Designing a minibinder against a DUF3251 protein

An arginine, with a tyrosine two places along its strand, marks one end of a binding site on the DUF3251 domain-containing protein from Flavobacteriaceae. Our 64-residue minibinder starts with its third strand paired along a target strand and its helix lying over the neighboring side chains. All structures and binding changes here are a computer model's predictions, not measurements.

The target sequence: MNKLIIITLLTLLISSCTDINQTENKIAEIENLRAENDSLKKIVSEIKNKYVFDSLTVRDIPSYKNSYELNSNIAGEIVFVGYNKDKQNTSIIMIDSISYNPKKLYNPDTLKLKNGGFHYVKKMDAERVYWKMEIQTEHQYGKKFEGILTNAAQVKIN

The starting binder: MEITIDKQLSDTVTVRLIIRYDDDGNVDSVEYLVIKLADDSDELAEEALELVEELGEAAFDANN

Every mutation is in the binder, and each mutant is compared with its parent, the best design so far.

What does Ser29Ile + Glu31Asn + Phe60Trp do? Predicted affinity falls. On the binder's pairing strand, Ile29 only grazes the target's Ala153, and Asn31 trades packing on Leu149 for a hydrogen bond to Asn151. Trp60 keeps its contact with the target's Arg128, so looser packing along the strand may be the cost.

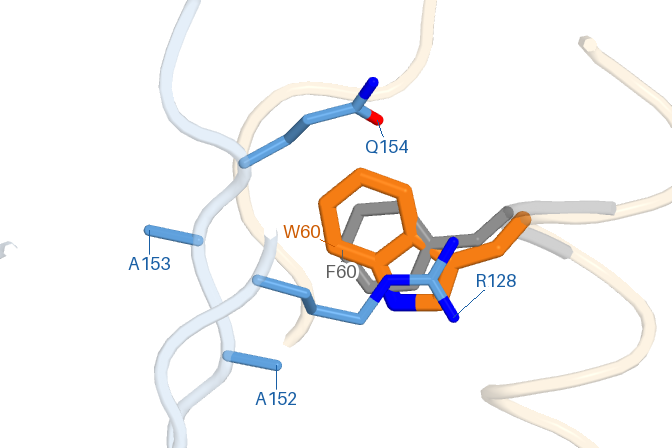
Phe60Trp beside the target's Arg128 and Gln154, with the old side chain gray, the new one orange and target residues blue. Here and below, any dashes link polar atoms that lie close in one sampled model; the text follows the consensus of the predictions, so the two can differ.

How does Glu46Ser + Glu53Arg + Glu57Tyr + Phe60Leu fare? Predicted affinity falls sharply, and no reliable pose emerges. The helix's Glu53 and Glu57 form salt bridges with the target's Lys132 and Arg128 in the parent, and removing both acids plausibly hurts.

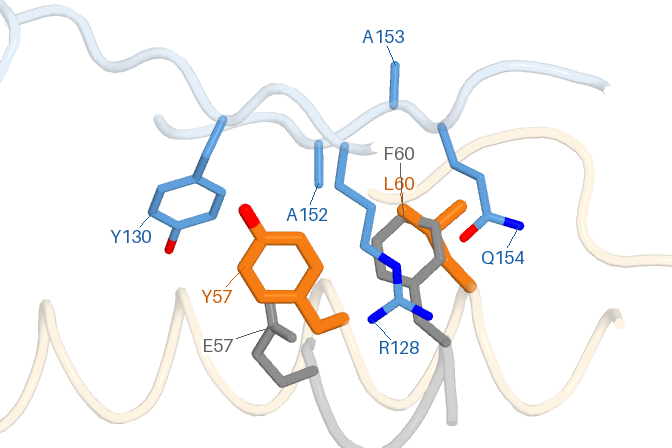
Phe60Leu and Glu57Tyr with the target's Arg128, Tyr130 and Gln154.

What about Arg20Asp + Glu46Ile + Leu49Phe? It is predicted to diminish binding. The parent's Glu46 and Leu49 rest against the target's Tyr100 and Ile148, while Arg20 has no lasting contact. The mutant's placement is uncertain, leaving the cause open.

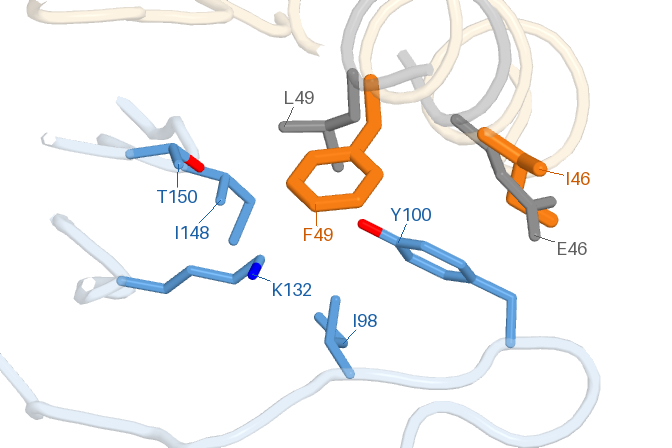
Leu49Phe and Glu46Ile with the target's Tyr100 and Ile148.

What happens with Leu33Thr + Lys36Arg + Leu37Glu? Predicted affinity falls, again without a trustworthy pose. Arginine keeps the charge that pairs Lys36 with the target's Glu146, but threonine offers less greasy surface than Leu33 to the target's Leu149, a possible weakness.

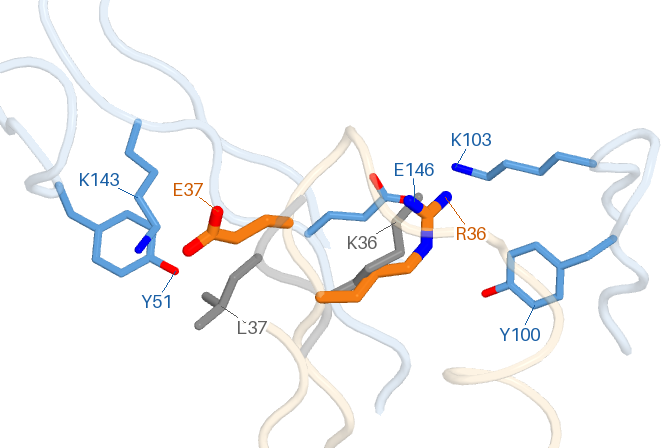
Lys36Arg and Leu37Glu, overlaid on the parent's pose, with the target's Lys143 and Glu146.

Does Asp28Tyr + Glu46Lys + Leu49Val make a difference? Predicted affinity holds about level, and the parent stays. Tyr28 adds a hydrogen bond to the backbone of the target's Tyr64. Lys46 still meets the target's Tyr100 and Val49 its Ile148, suggesting some latitude at these helix positions.

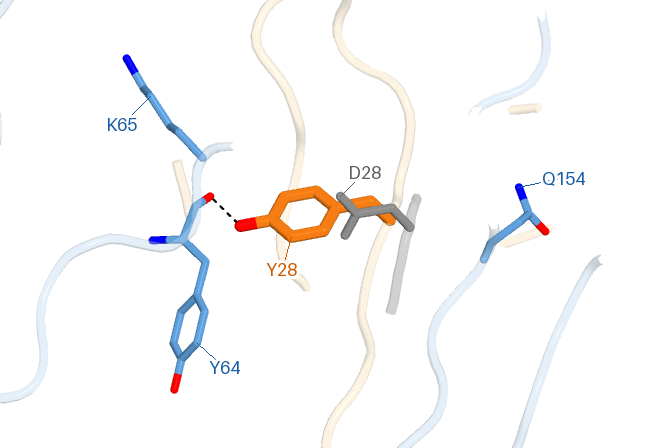
Asp28Tyr with the target's Tyr64 and Gln154.

Where does Asp28Ser + Val30Thr + Leu37Pro lead? Predicted affinity rises greatly, and this becomes the parent. Ser28 and Thr30 keep the backbone bonds to the target's Gln154 and Ala152. Pro37, like the leucine, makes little contact, but its neighbor Ala38 now packs against the target's Lys144 and bonds to its backbone. Proline's rigidity may help extend the strand pairing, though the three mutations are not tested separately.

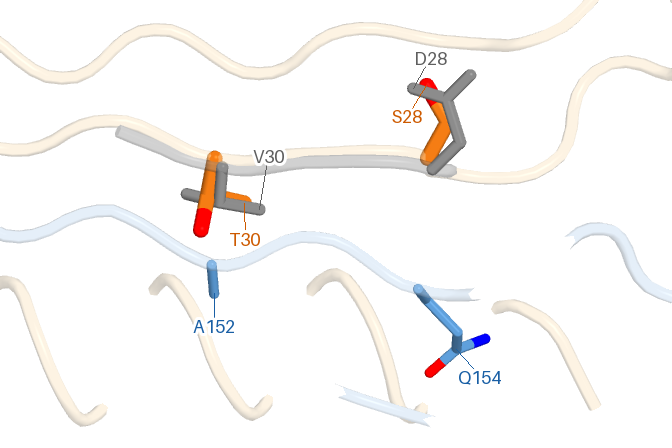
Asp28Ser and Val30Thr with the target's Ala152 and Gln154.

How does Val27Ser + Glu31Met + Ile35Asp + Leu49Tyr compare? It is predicted to diminish binding severely. Asp35 gives up isoleucine's packing against the target's Phe145 and Gly147, a poor setting for a charge. Tyr49 adds a bond to the backbone of the target's Ile148, but the strand slips by one residue: binder positions 27, 29 and 31 take over the pairing with Gln154, Ala152 and Thr150.

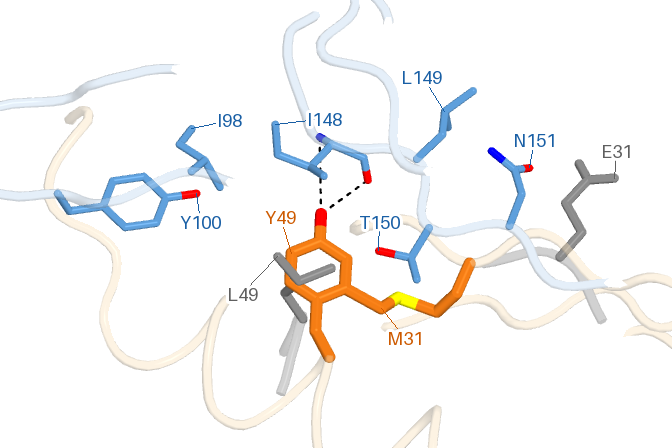
Leu49Tyr and Glu31Met with the target's Ile148, Leu149 and Thr150.

What comes of Ser28Pro + Glu46Ala + Glu57Leu + Phe60Tyr? Predicted affinity falls. Pro28 and Ala46 keep their partners, and Tyr60 gains a hydrogen bond to the target's Gln154. Leu57, however, cannot reproduce glutamate's salt bridge to the target's Arg128 or its hydrogen bond to Tyr130, which probably outweighs the gains.

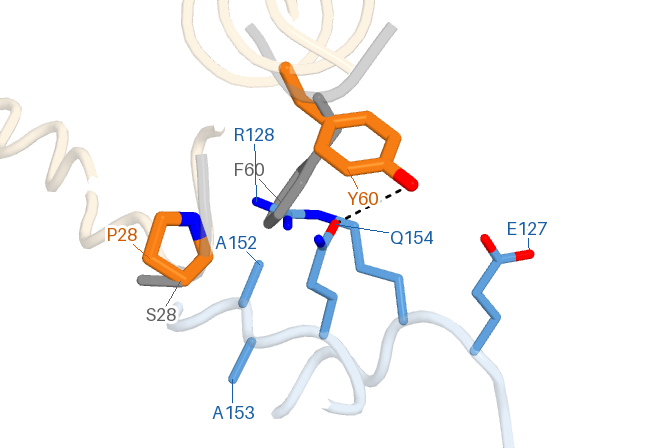
Phe60Tyr and Ser28Pro with the target's Arg128 and Gln154.

And Thr30Ala + Tyr32Phe + Glu46Asp? Predicted affinity falls a long way. All three positions keep their contacts, with the target's Ala152, Thr150 and Tyr100 respectively. Elsewhere, the binder's Ala38 loses its bond to Lys144 and its Glu31 leaves Leu149. The contacts do not reveal how such modest mutations cause this.

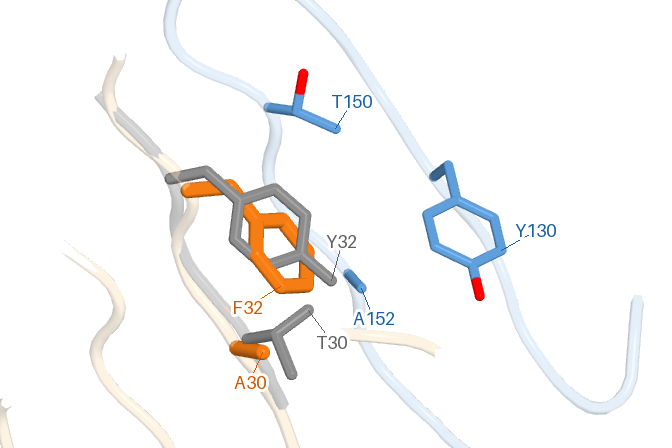
Tyr32Phe and Thr30Ala with the target's Thr150 and Ala152.

What is the effect of Ser29Leu + Glu46Trp + Phe60Lys? Predicted affinity falls steeply. Leu29 and Trp46 still touch the target's Ala153 and Tyr100. Near the helix's end, Lys60 loses phenylalanine's packing against the target's Ala152, Ala153 and Gln154 and brings a positive charge up to Arg128, which likely repels it.

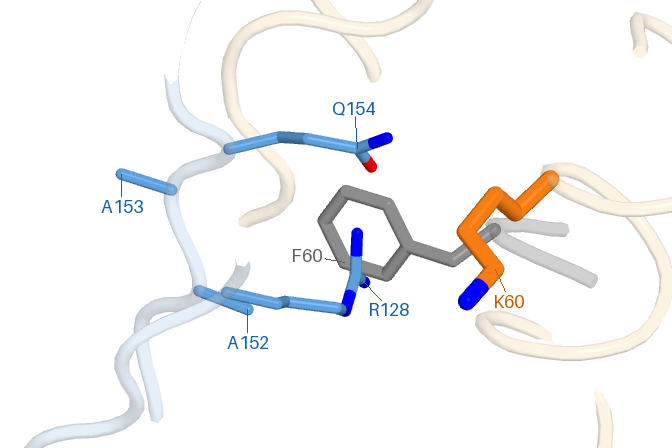
Phe60Lys with the target's Arg128, Ala152 and Gln154.

How does Gln8Pro + Tyr32Ser + Ile35Phe + Phe60Leu turn out? It is predicted to boost binding and becomes the parent. Phe35 lies against the target's Phe145, while Leu60 packs against Arg128 and bonds to Gln154 through its backbone. Ser32 stops packing on the target's Thr150, and the binder's Glu53 now hydrogen-bonds to that threonine, perhaps using the vacated room. Pro8 makes no steady contact, and no single mutation can be credited.

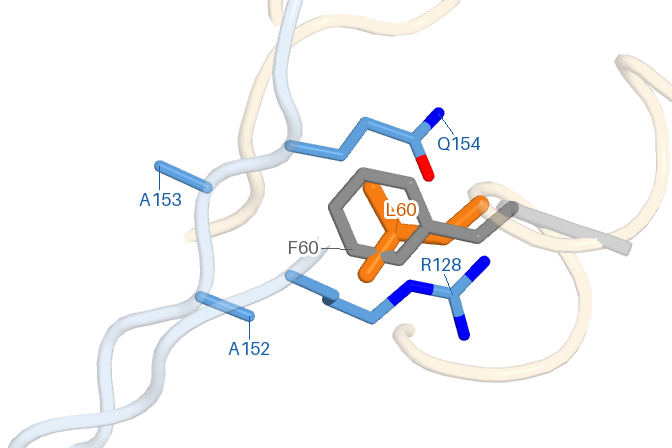
Phe60Leu with the target's Arg128 and Gln154.

What does Thr14Ser + Ser32Arg + Glu46Ala bring? Predicted affinity rises, so these mutations are carried forward too. Arg32 keeps the backbone bond to the target's Thr150 and restores packing there, possibly through its long, flexible stem. Ala46 still reaches the target's Tyr100, and Ser14 has no steady partner.

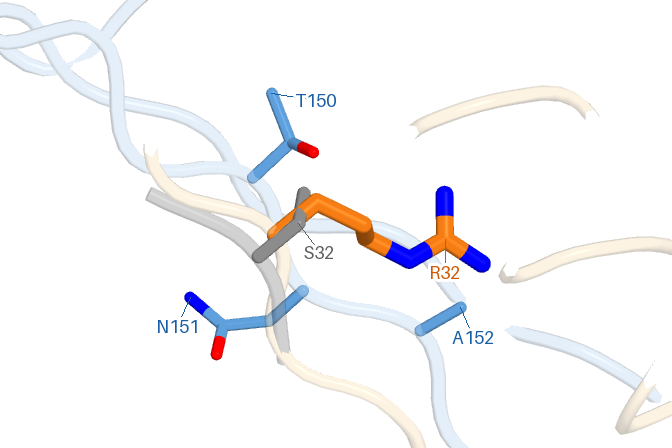
Ser32Arg with the target's Thr150, Asn151 and Ala152.

How about Asp22Arg + Arg32Tyr + Pro37Val + Leu60Ile? This is predicted to diminish binding greatly. Tyr32 keeps arginine's contacts, but Val37 loses proline's packing on the target's Lys143, and Ala38's bond to Lys144 disappears. Ile60 drops the bond to the target's Gln154, and Arg22 settles against Lys156, which loses its salt bridge to the binder's Asp24. Both ends of the interface seem to loosen.

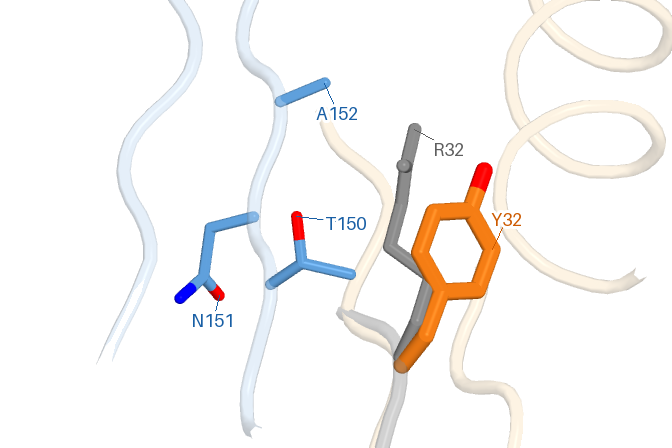
Arg32Tyr with the target's Thr150, Asn151 and Ala152.

What follows from Thr30Ile + Ala46Leu + Glu57Asn? Predicted affinity falls heavily, with no dependable pose to inspect. Neutral Asn57 cannot form a salt bridge with the target's Arg128, a plausible cause, though the bulkier side chains at binder positions 30 and 46 could contribute.

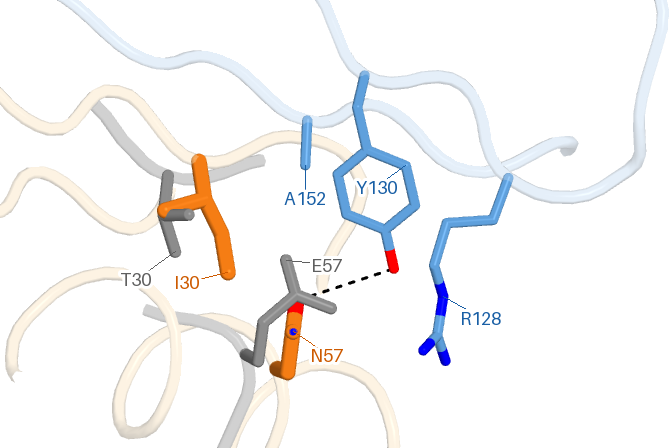
Glu57Asn and Thr30Ile with the target's Arg128, Tyr130 and Ala152.

Where does Glu31Asp + Leu33Phe + Glu57Leu land? Predicted affinity falls far below the parent's, and the pose is again uncertain. The mutant alters both binder side chains that cover the target's Leu149 and removes the acid facing Arg128; either could matter.

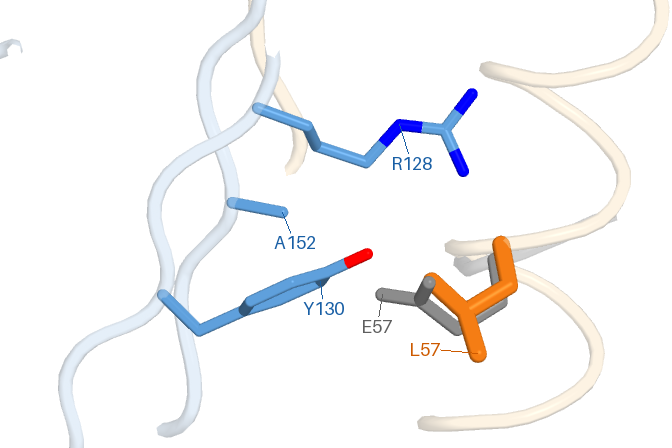
Glu57Leu with the target's Arg128 and Tyr130.

What does Glu31His + Pro37Ala + Glu57Lys change? It is predicted to diminish binding sharply. His31 turns from the target's Leu149 to Asn151. Ala37 makes no steady contact, and Ala38's bond to the target's Lys144 is lost again. Lys57 only brushes the target's Arg128 and Tyr130, as might be expected when attraction becomes repulsion.

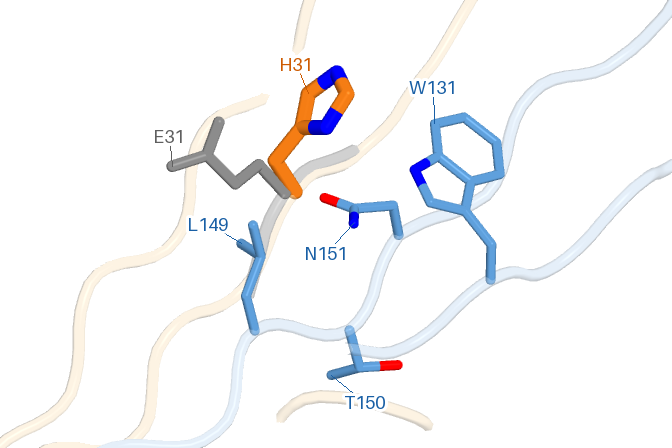
Glu31His with the target's Leu149, Thr150 and Asn151.

The best design is therefore the one made by Thr14Ser + Ser32Arg + Glu46Ala, which inherits Asp28Ser + Val30Thr + Leu37Pro and Gln8Pro + Ile35Phe + Phe60Leu. Its modelled interface is confident, and its predicted affinity is far above the start's.

Its sequence: MEITIDKPLSDTVSVRLIIRYDDDGNVSSTERLVFKPADDSDELAAEALELVEELGEAALDANN

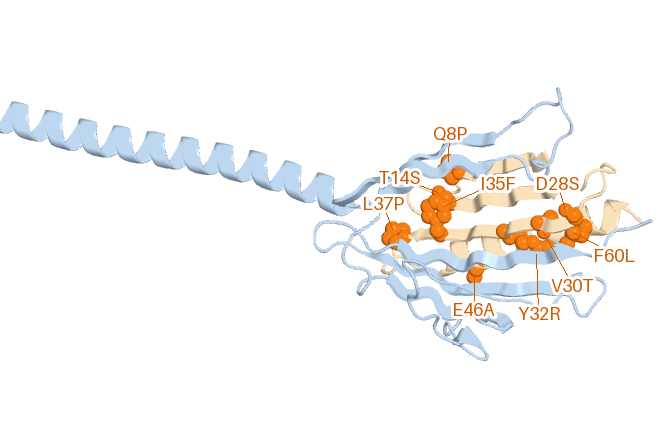
The final complex, with the target pale blue, the binder pale orange and side chains that differ from the start as orange spheres.

The predictions favor a long strand, with the even binder positions from 28 to 38 bonded to the target's backbone from Gln154 to Lys144. Proline at 37 seems to support that pairing, since both replacements lose Ala38's bond. The strand's side chains matter too: Glu31 and Leu33 cover the target's Leu149, a hydrophobic residue at 35 meets Phe145, Lys36 pairs with Glu146, and Arg32 lies against Thr150.

On the helix, the predictions favor glutamate at 57 for the target's Arg128 and Tyr130; every mutant replacing it loses ground, though always alongside other mutations. They also favor Glu53 near the target's Thr150, a modest hydrophobic residue at 49 for Ile148, and leucine at 60 against Arg128 and Gln154. Position 46, by the target's Tyr100, appears more forgiving, and alanine suffices. The changes to avoid, on these predictions, are a positive charge beside the target's Arg128, an acid against its Phe145, and anything that shifts or shortens the strand pairing.